User: What surface does this 86-residue minibinder cover on its target, a YCII domain-containing protein from a Rubrivivax species?

Target: MKEFILFMYNDALNAEAANDGEKWDNYFSNLHATGRFDGGSFIGLGLKFQKGQADQMSETDMDGIIRVRAESMAEAKVFLIGNPTYEAGGTVEIRELPRDE

Starting binder: MTEEEARERAIEKARELGASEEAQDLVGLAAGIYLRALRSGGLTLEEALEHIREFAEDLKDVDEDLAEAVLFVAELVREVERERER

The two are predicted to dock like this:
């Protein structure tokens, strides 16, 4: 079984729905019920650092991550069901996380 | 209909269609999540049905058997909603 990370972006067409606390509570409850949830976090503002360069504000619209276990990318898409960002028309990016460690 | 019954019916449908074991497990997981989202209020019936239709359409040219099994989940969520309305 592989691990995948979902990145939620702050670009939903329906921002009120994307940020609805009750919908997020329902979504996390459903994730826990699957036994596939590995944790998540809200992501706030950040800085970028590069040796020899001035510090810069992070300009990403990413505002959250969720890690799930699945057998494939196709199965990982199942976790978009009921995801408040996705259901509100926002972007959810899914990437595989190597599990060798 | 219980969540476990919905999973089993979705898996059986996928098996009857000739879908791989991986596709069977996928549609069973999806059926459980759709039912739970519907019951918890995370999705309305209309939202769930639209989501299922879109999911199946995305799969249509990739895994036809899986796409058809996903469309069967729409029948399961309709059945659950009828039970709730009684």
């Amino acid at each position: 079984m592989k691990e995948f990370i979902l990145f939620m972006y702050n670009d939903a067409l329906n921002a009120e729905a994307a940020n609805d606390g009750e919908k997020w509570d329902n979504y996390f409850s459903n994730l826990h019920a699957t036994g596939r949830f590995d944790g998540g976090s809200f992501i706030g503002l950040g800085l970028k650092f590069q040796k020899g360069q001035a510090d810069q504000m992070s300009e990403t619209d990413m505002d959250g991550i969720i890690r799930v276990r699945a057998e494939s990318m196709a199965e990982a898409k199942v976790f978009l069901i009921g995801n408040p960002t996705y259901e509100a028309g926002g972007t959810v990016e899914i990437r595989e996380l190597p599990r060798d460690e | 209909m219980t969540e476990e019954e919905a999973r089993e019916r979705a898996i059986e449908k996928a098996r009857e269609l000739g879908a791989s074991e991986e596709a069977q497990d996928l549609v069973g997981l999806a059926a459980g999540i759709y039912l739970r989202a519907l019951r918890s209020g995370g999705l309305t019936l209309e939202e769930a049905l639209e989501h299922i239709r879109e999911f199946a359409e995305d799969l249509k040219d990739v895994d036809e058997d899986l796409a058809e099994a996903v469309l069967f989940v729409a029948e399961l969520v309709r059945e659950v909603e009828r039970e709730r309305e009684r």

Advisor: It covers a mostly helical surface, where the target's hydrophobic V78, F79 and I81 are bordered by polar N26, N30, T34, E75 and E87. The binder's second helix lies across it, presenting L26, L29, A30, I33, Y34, R36 and S40, joined by loop residue L43 and by H51 and F55 in helix 3. All structures and binding effects here are computed estimates, untested by experiment.

User: How does D25R/R36N/G41L in the binder change affinity?

Advisor: It is predicted to lower it sharply. Originally, R36 rests against target N30 and A33, while D25 and loop residue G41 graze target E75 and N26, respectively. The variant cannot be placed reliably, and no single substitution can be blamed.

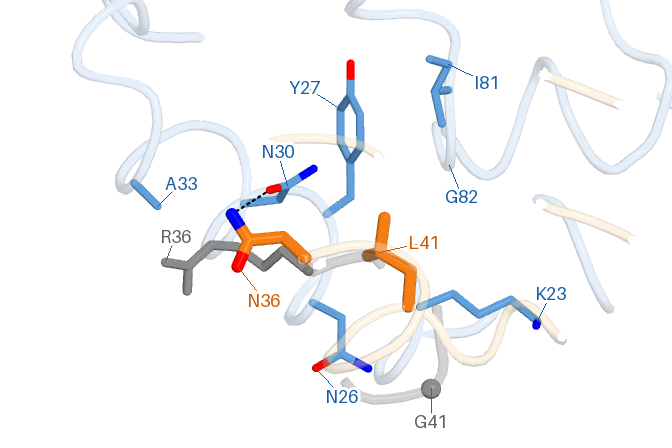
G41L and R36N near target N26, N30 and A33, with old side chains gray, new ones orange and target residues blue. Throughout, dashed lines are the polar contacts of just the one model drawn; some don't hold up in repeat predictions, and the text doesn't count them.

User: Does H51Q tighten or loosen the modelled complex?

Advisor: It loosens it. Glutamine keeps the hydrogen bond to target E87 but loses histidine's contact with target I81, and binder L43 leaves target G82. Reduced packing may explain the drop.

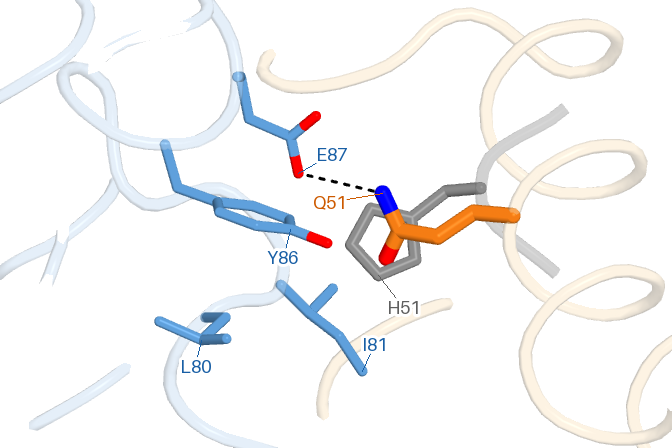
H51Q beside target I81 and E87.

User: Where does I33M/H51Q land relative to the best design so far?

Advisor: Above it, by prediction. M33 keeps isoleucine's contacts with target T34, F79 and I81 and also reaches V78, while Q51 still bonds to target E87. Since H51Q alone hurts, the gain points to methionine, whose flexible chain may fit the hydrophobic patch better. Both substitutions carry forward.

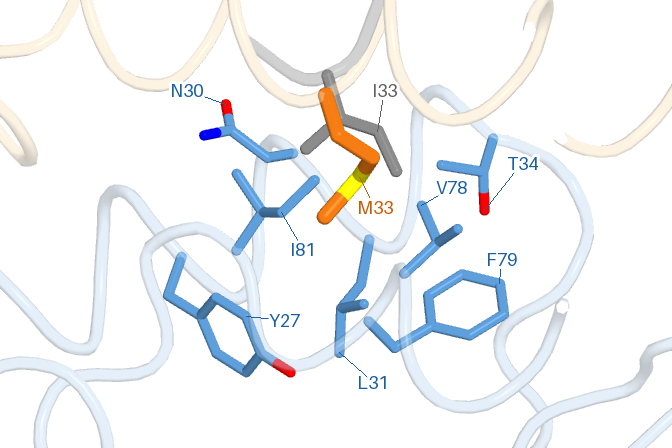
I33M among target T34, V78, F79 and I81.

User: Sort D25K/M33G: stronger binder, weaker binder, or no change?

Advisor: A much weaker predicted binder, with no dependable placement. Lysine removes a negative charge near target E71 and E75, but glycine strips away the side chain covering the hydrophobic patch. That loss plausibly dominates, though neither substitution is isolated.

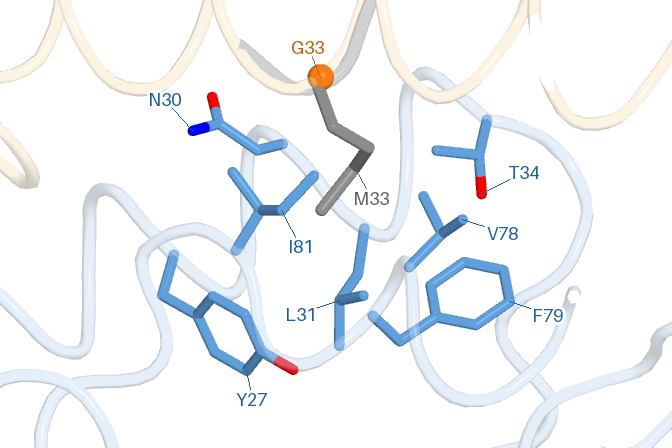
M33G, laid onto the earlier design's pose, near target V78, F79 and I81.

User: What does L26Y do to affinity?

Advisor: It is expected to lower it. Tyrosine touches the same target residues as leucine, A74, E75 and V78, so the contacts leave the decline unexplained.

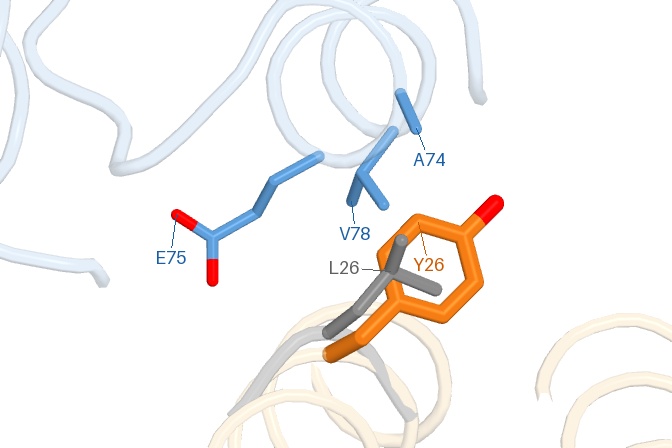
L26Y beside target A74, E75 and V78.

User: Does D25N/L26F/Q51T tighten or loosen the complex?

Advisor: It loosens the modelled complex greatly. N25 removes the charge near target E71 and E75, and F26 keeps leucine's partners, but T51 loses the hydrogen bond to target E87. Threonine's short reach and the ring's bulk could both contribute.

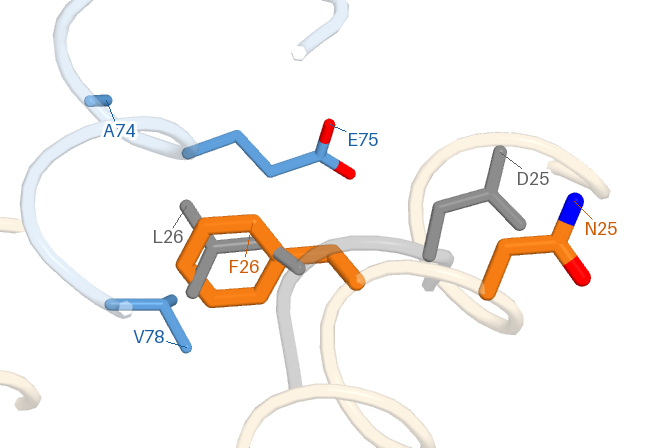
L26F and D25N near target A74, E75 and V78.

User: Where does M33R land?

Advisor: Far below the best design so far, with no convincing predicted complex. Methionine lies against target V78, F79 and I81, where burying arginine's charge is probably costly.

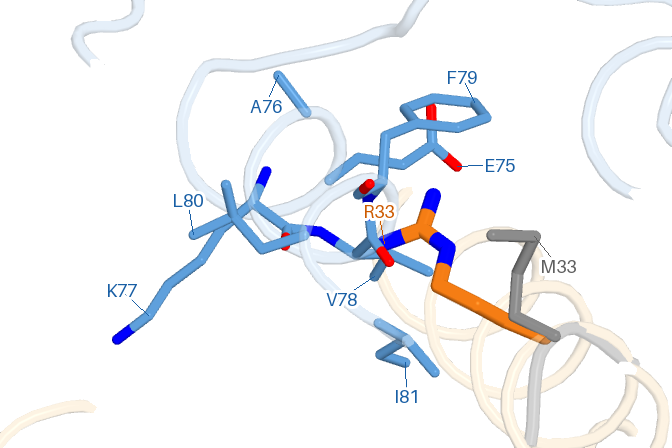
M33R, overlaid on the earlier design's pose, near target V78, F79 and I81.

User: Is L26E stronger, weaker or unchanged?

Advisor: Much weaker, in the prediction. Glutamate gains a hydrogen bond to target S72 and still meets A74 and E75, but loses V78. A carboxylate beside acidic target E75 seems a poor trade for hydrophobic contact.

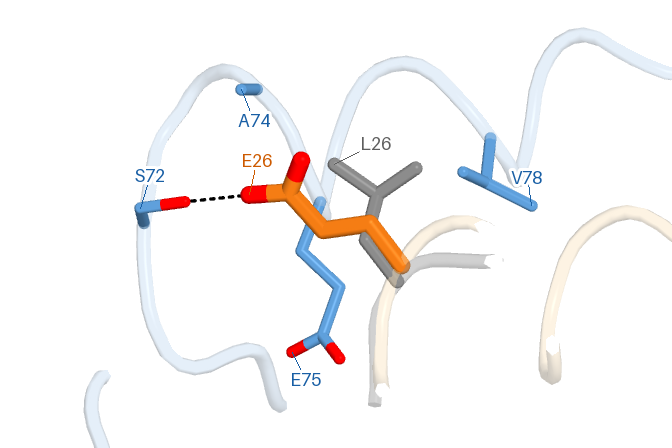
L26E with target S72, A74, E75 and V78.

User: How does R36S change affinity?

Advisor: Predicted affinity stays about the same. Serine keeps contact with target N30 and gives up A33, suggesting that arginine's length and charge add little. The substitution is not kept.

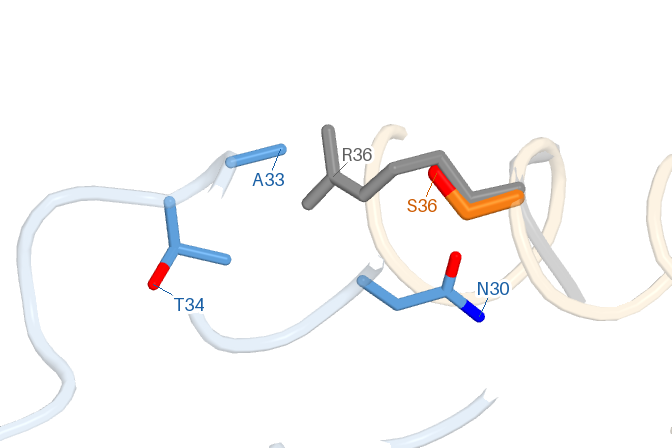
R36S near target N30, A33 and T34.

User: Does M33Y/L43E tighten or loosen the modelled complex?

Advisor: It loosens it severely, leaving the binder's position uncertain. Tyrosine may fit methionine's hydrophobic site poorly, and glutamate may be repelled by target E87, which binder L43 touches. Their effects cannot be separated.

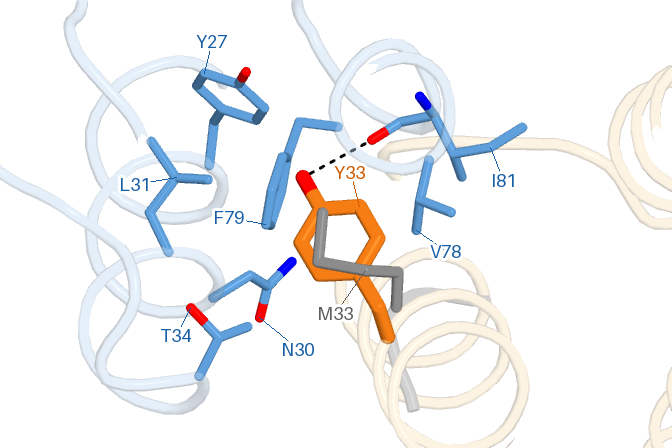
M33Y among target T34, V78, F79 and I81.

User: Where does R36L/R39A/L43I land against the best design so far?

Advisor: Above it, as computed. L36 retains target N30 and A33 and adds a backbone hydrogen bond to N30, which binder S40 now also bonds to. I43 keeps leucine's contact with target E87, and position 39 has no lasting contact either way. The new bonds may outweigh binder E47 approaching the like-charged target E87. All three substitutions carry forward, without individual credit.

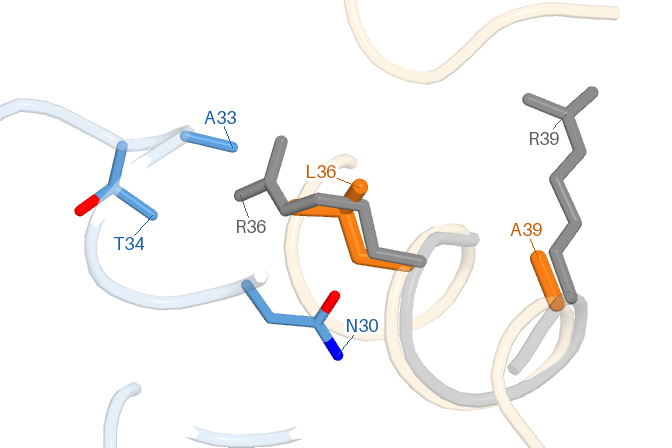
R36L and R39A near target N30, A33 and T34.

User: Sort S40Q/G42T: stronger, weaker, or no change?

Advisor: No appreciable predicted change. T42 settles against target G82 and E87, which glycine only brushes, and binder D58 forms a salt bridge with target K77. Q40 still meets target N26 and N30, but binder positions 36 and 40 lose their backbone hydrogen bonds, and M33 trades target T34 and F79 for N30. These shifts appear to cancel, and neither substitution is kept.

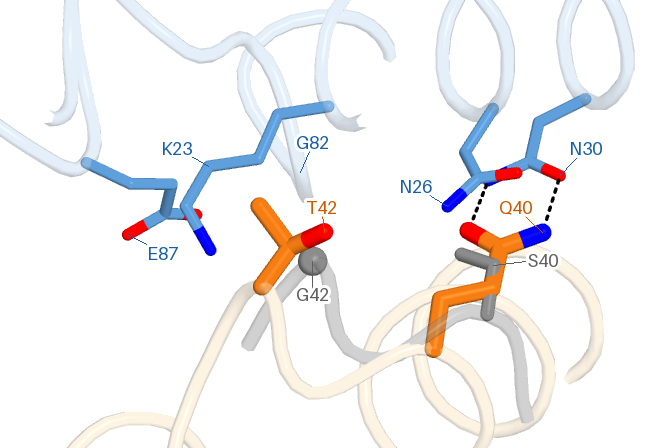
S40Q and G42T with target N26, N30, G82 and E87.

User: How does T2S affect affinity?

Advisor: It is expected to leave it essentially unchanged. Neither side chain engages the target from this N-terminal loop, and T2 stays.

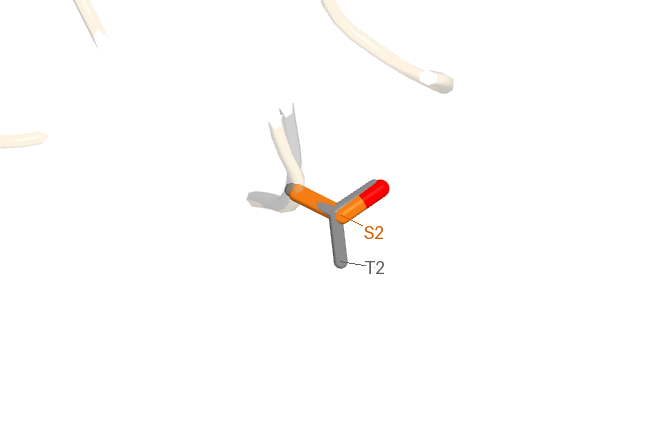
T2S, with no target residue close enough to draw.

User: Does L26N/A30S/I43V tighten or loosen the complex?

Advisor: It loosens the modelled complex. The binder's new asparagine exchanges leucine's packing for a hydrogen bond to the backbone of target A74, and S30 only skims target V78, where alanine sits snugly. V43 still touches target E87, and binder E22 gains a bond to target S72. Poorer hydrophobic cover of V78 is a plausible cause.

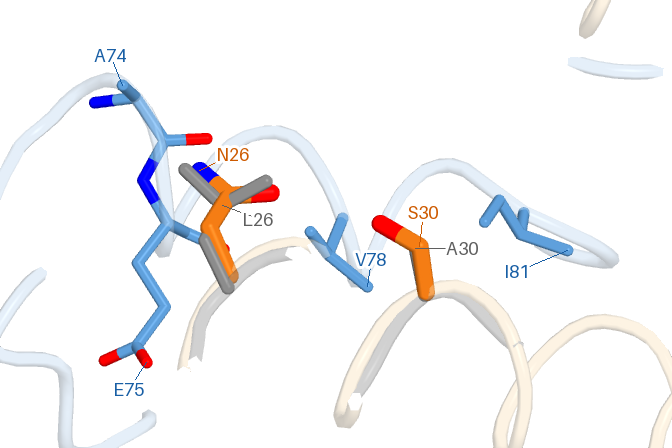
L26N and A30S near target A74, E75, V78 and I81.

User: Where does A30V land?

Advisor: On par with the best design so far, by prediction. Valine keeps alanine's contact with target V78, but binder L26 loses V78, and binder L29 and M33 lose target T34. The extra bulk seems merely to displace its neighbors, and A30 stays.

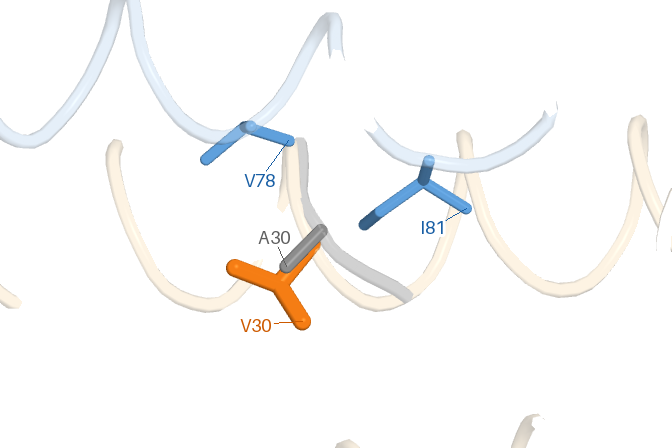
A30V beside target V78 and I81.

User: Is D25E/L26Y/M33K stronger, weaker or unchanged?

Advisor: Far weaker in the prediction, with no trustworthy bound arrangement. E25 preserves a peripheral negative charge, L26Y is unfavorable even alone, and lysine brings charge to methionine's hydrophobic site, probably repeating arginine's problem.

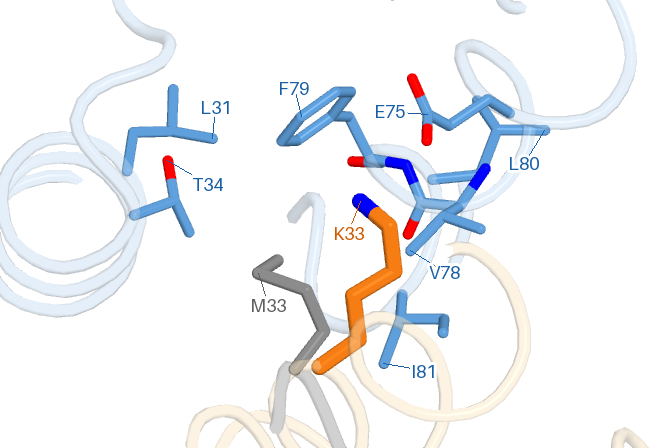
M33K, laid onto the earlier design's pose, near target V78, F79 and I81.

User: How does Y34H change affinity?

Advisor: It lowers predicted affinity. Both rings touch target I81, but smaller, more polar histidine may cover it less well. New salt bridges, from binder D25 to target R36 and binder D58 to target K77, apparently do not compensate.

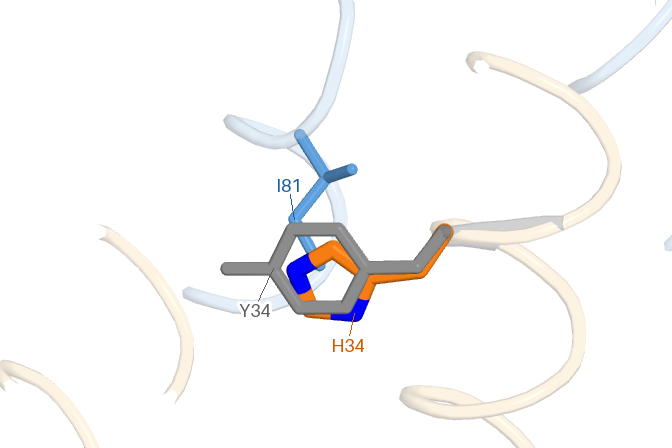
Y34H beside target I81.

User: Does L26F/M33I/Y34F tighten or loosen the modelled complex?

Advisor: It loosens it greatly. Each position keeps its partners, and binder F55 gains target K77, V78 and I81, so the contacts do not explain this. Reversing the favorable I33M substitution may contribute.

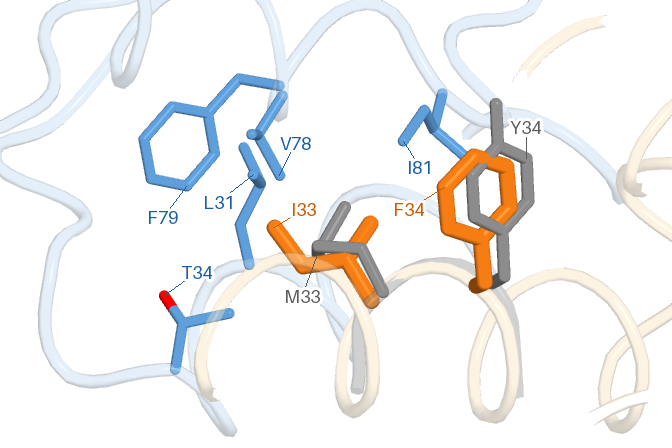
M33I and Y34F among target T34, V78, F79 and I81.

User: Where does G32I land relative to the best design so far?

Advisor: Above it in the prediction, so it is kept. Glycine makes no stable contact, whereas isoleucine lightly brushes target T34. Binder M33 loses T34, binder E22 gains a hydrogen bond to target S72, and binder E47 is no longer close to target E87. With so little direct contact, the benefit may come from those shifts or from steadying helix 2 by replacing a flexible glycine.

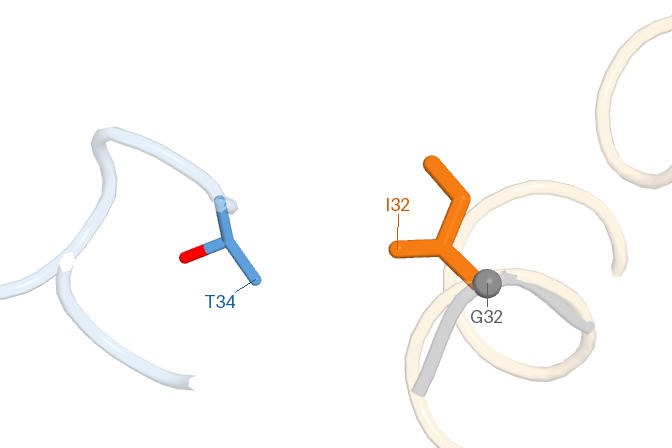
G32I beside target T34.

User: Which design is best overall?

Advisor: The one carrying G32I/I33M/R36L/R39A/L43I/H51Q, which is predicted to bind far better than the start, with a confidently modelled interface.

Its sequence: MTEEEARERAIEKARELGASEEAQDLVGLAAIMYLLALASGGITLEEALEQIREFAEDLKDVDEDLAEAVLFVAELVREVERERER

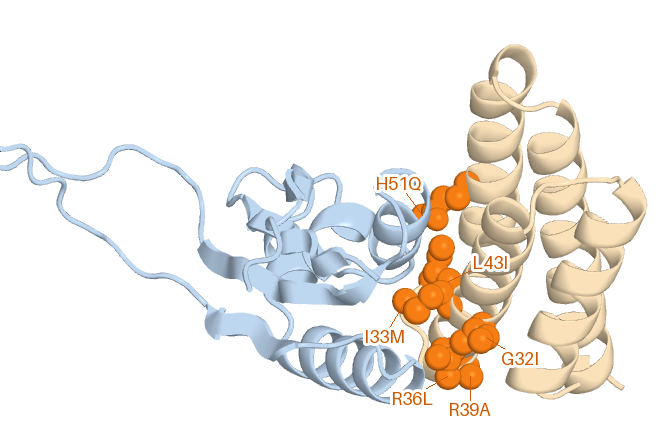
The whole final complex, with the target pale blue, the binder pale orange and side chains that differ from the start as orange spheres.

User: What does this target want from a binder?

Advisor: The predictions favor a helix with a hydrophobic face over target V78, F79 and I81. On the binder, that means flexible methionine at 33, leucine at 26 and tyrosine over histidine at 34. Alanine suffices at 30, and L29 makes broad contact, though no variant tests it. Beside this face, isoleucine is preferred to glycine at 32.

At the rim, the favored design hydrogen-bonds through S40 to target N26 and N30, through a backbone bond between L36 and target N30, through E22 to target S72, and through Q51 to target E87, which binder I43 also touches. Glutamine at 51 is no improvement on histidine by itself.

The predictions argue against charge at binder positions 26 and 33, and against tyrosine at 26. Variants with glycine or tyrosine at 33, phenylalanine or asparagine at 26, glutamate at 43 or threonine at 51 also fare poorly, though these appear only in combinations. Extra polar contacts at the rim do not appear to make up for a poorer fit on the hydrophobic center.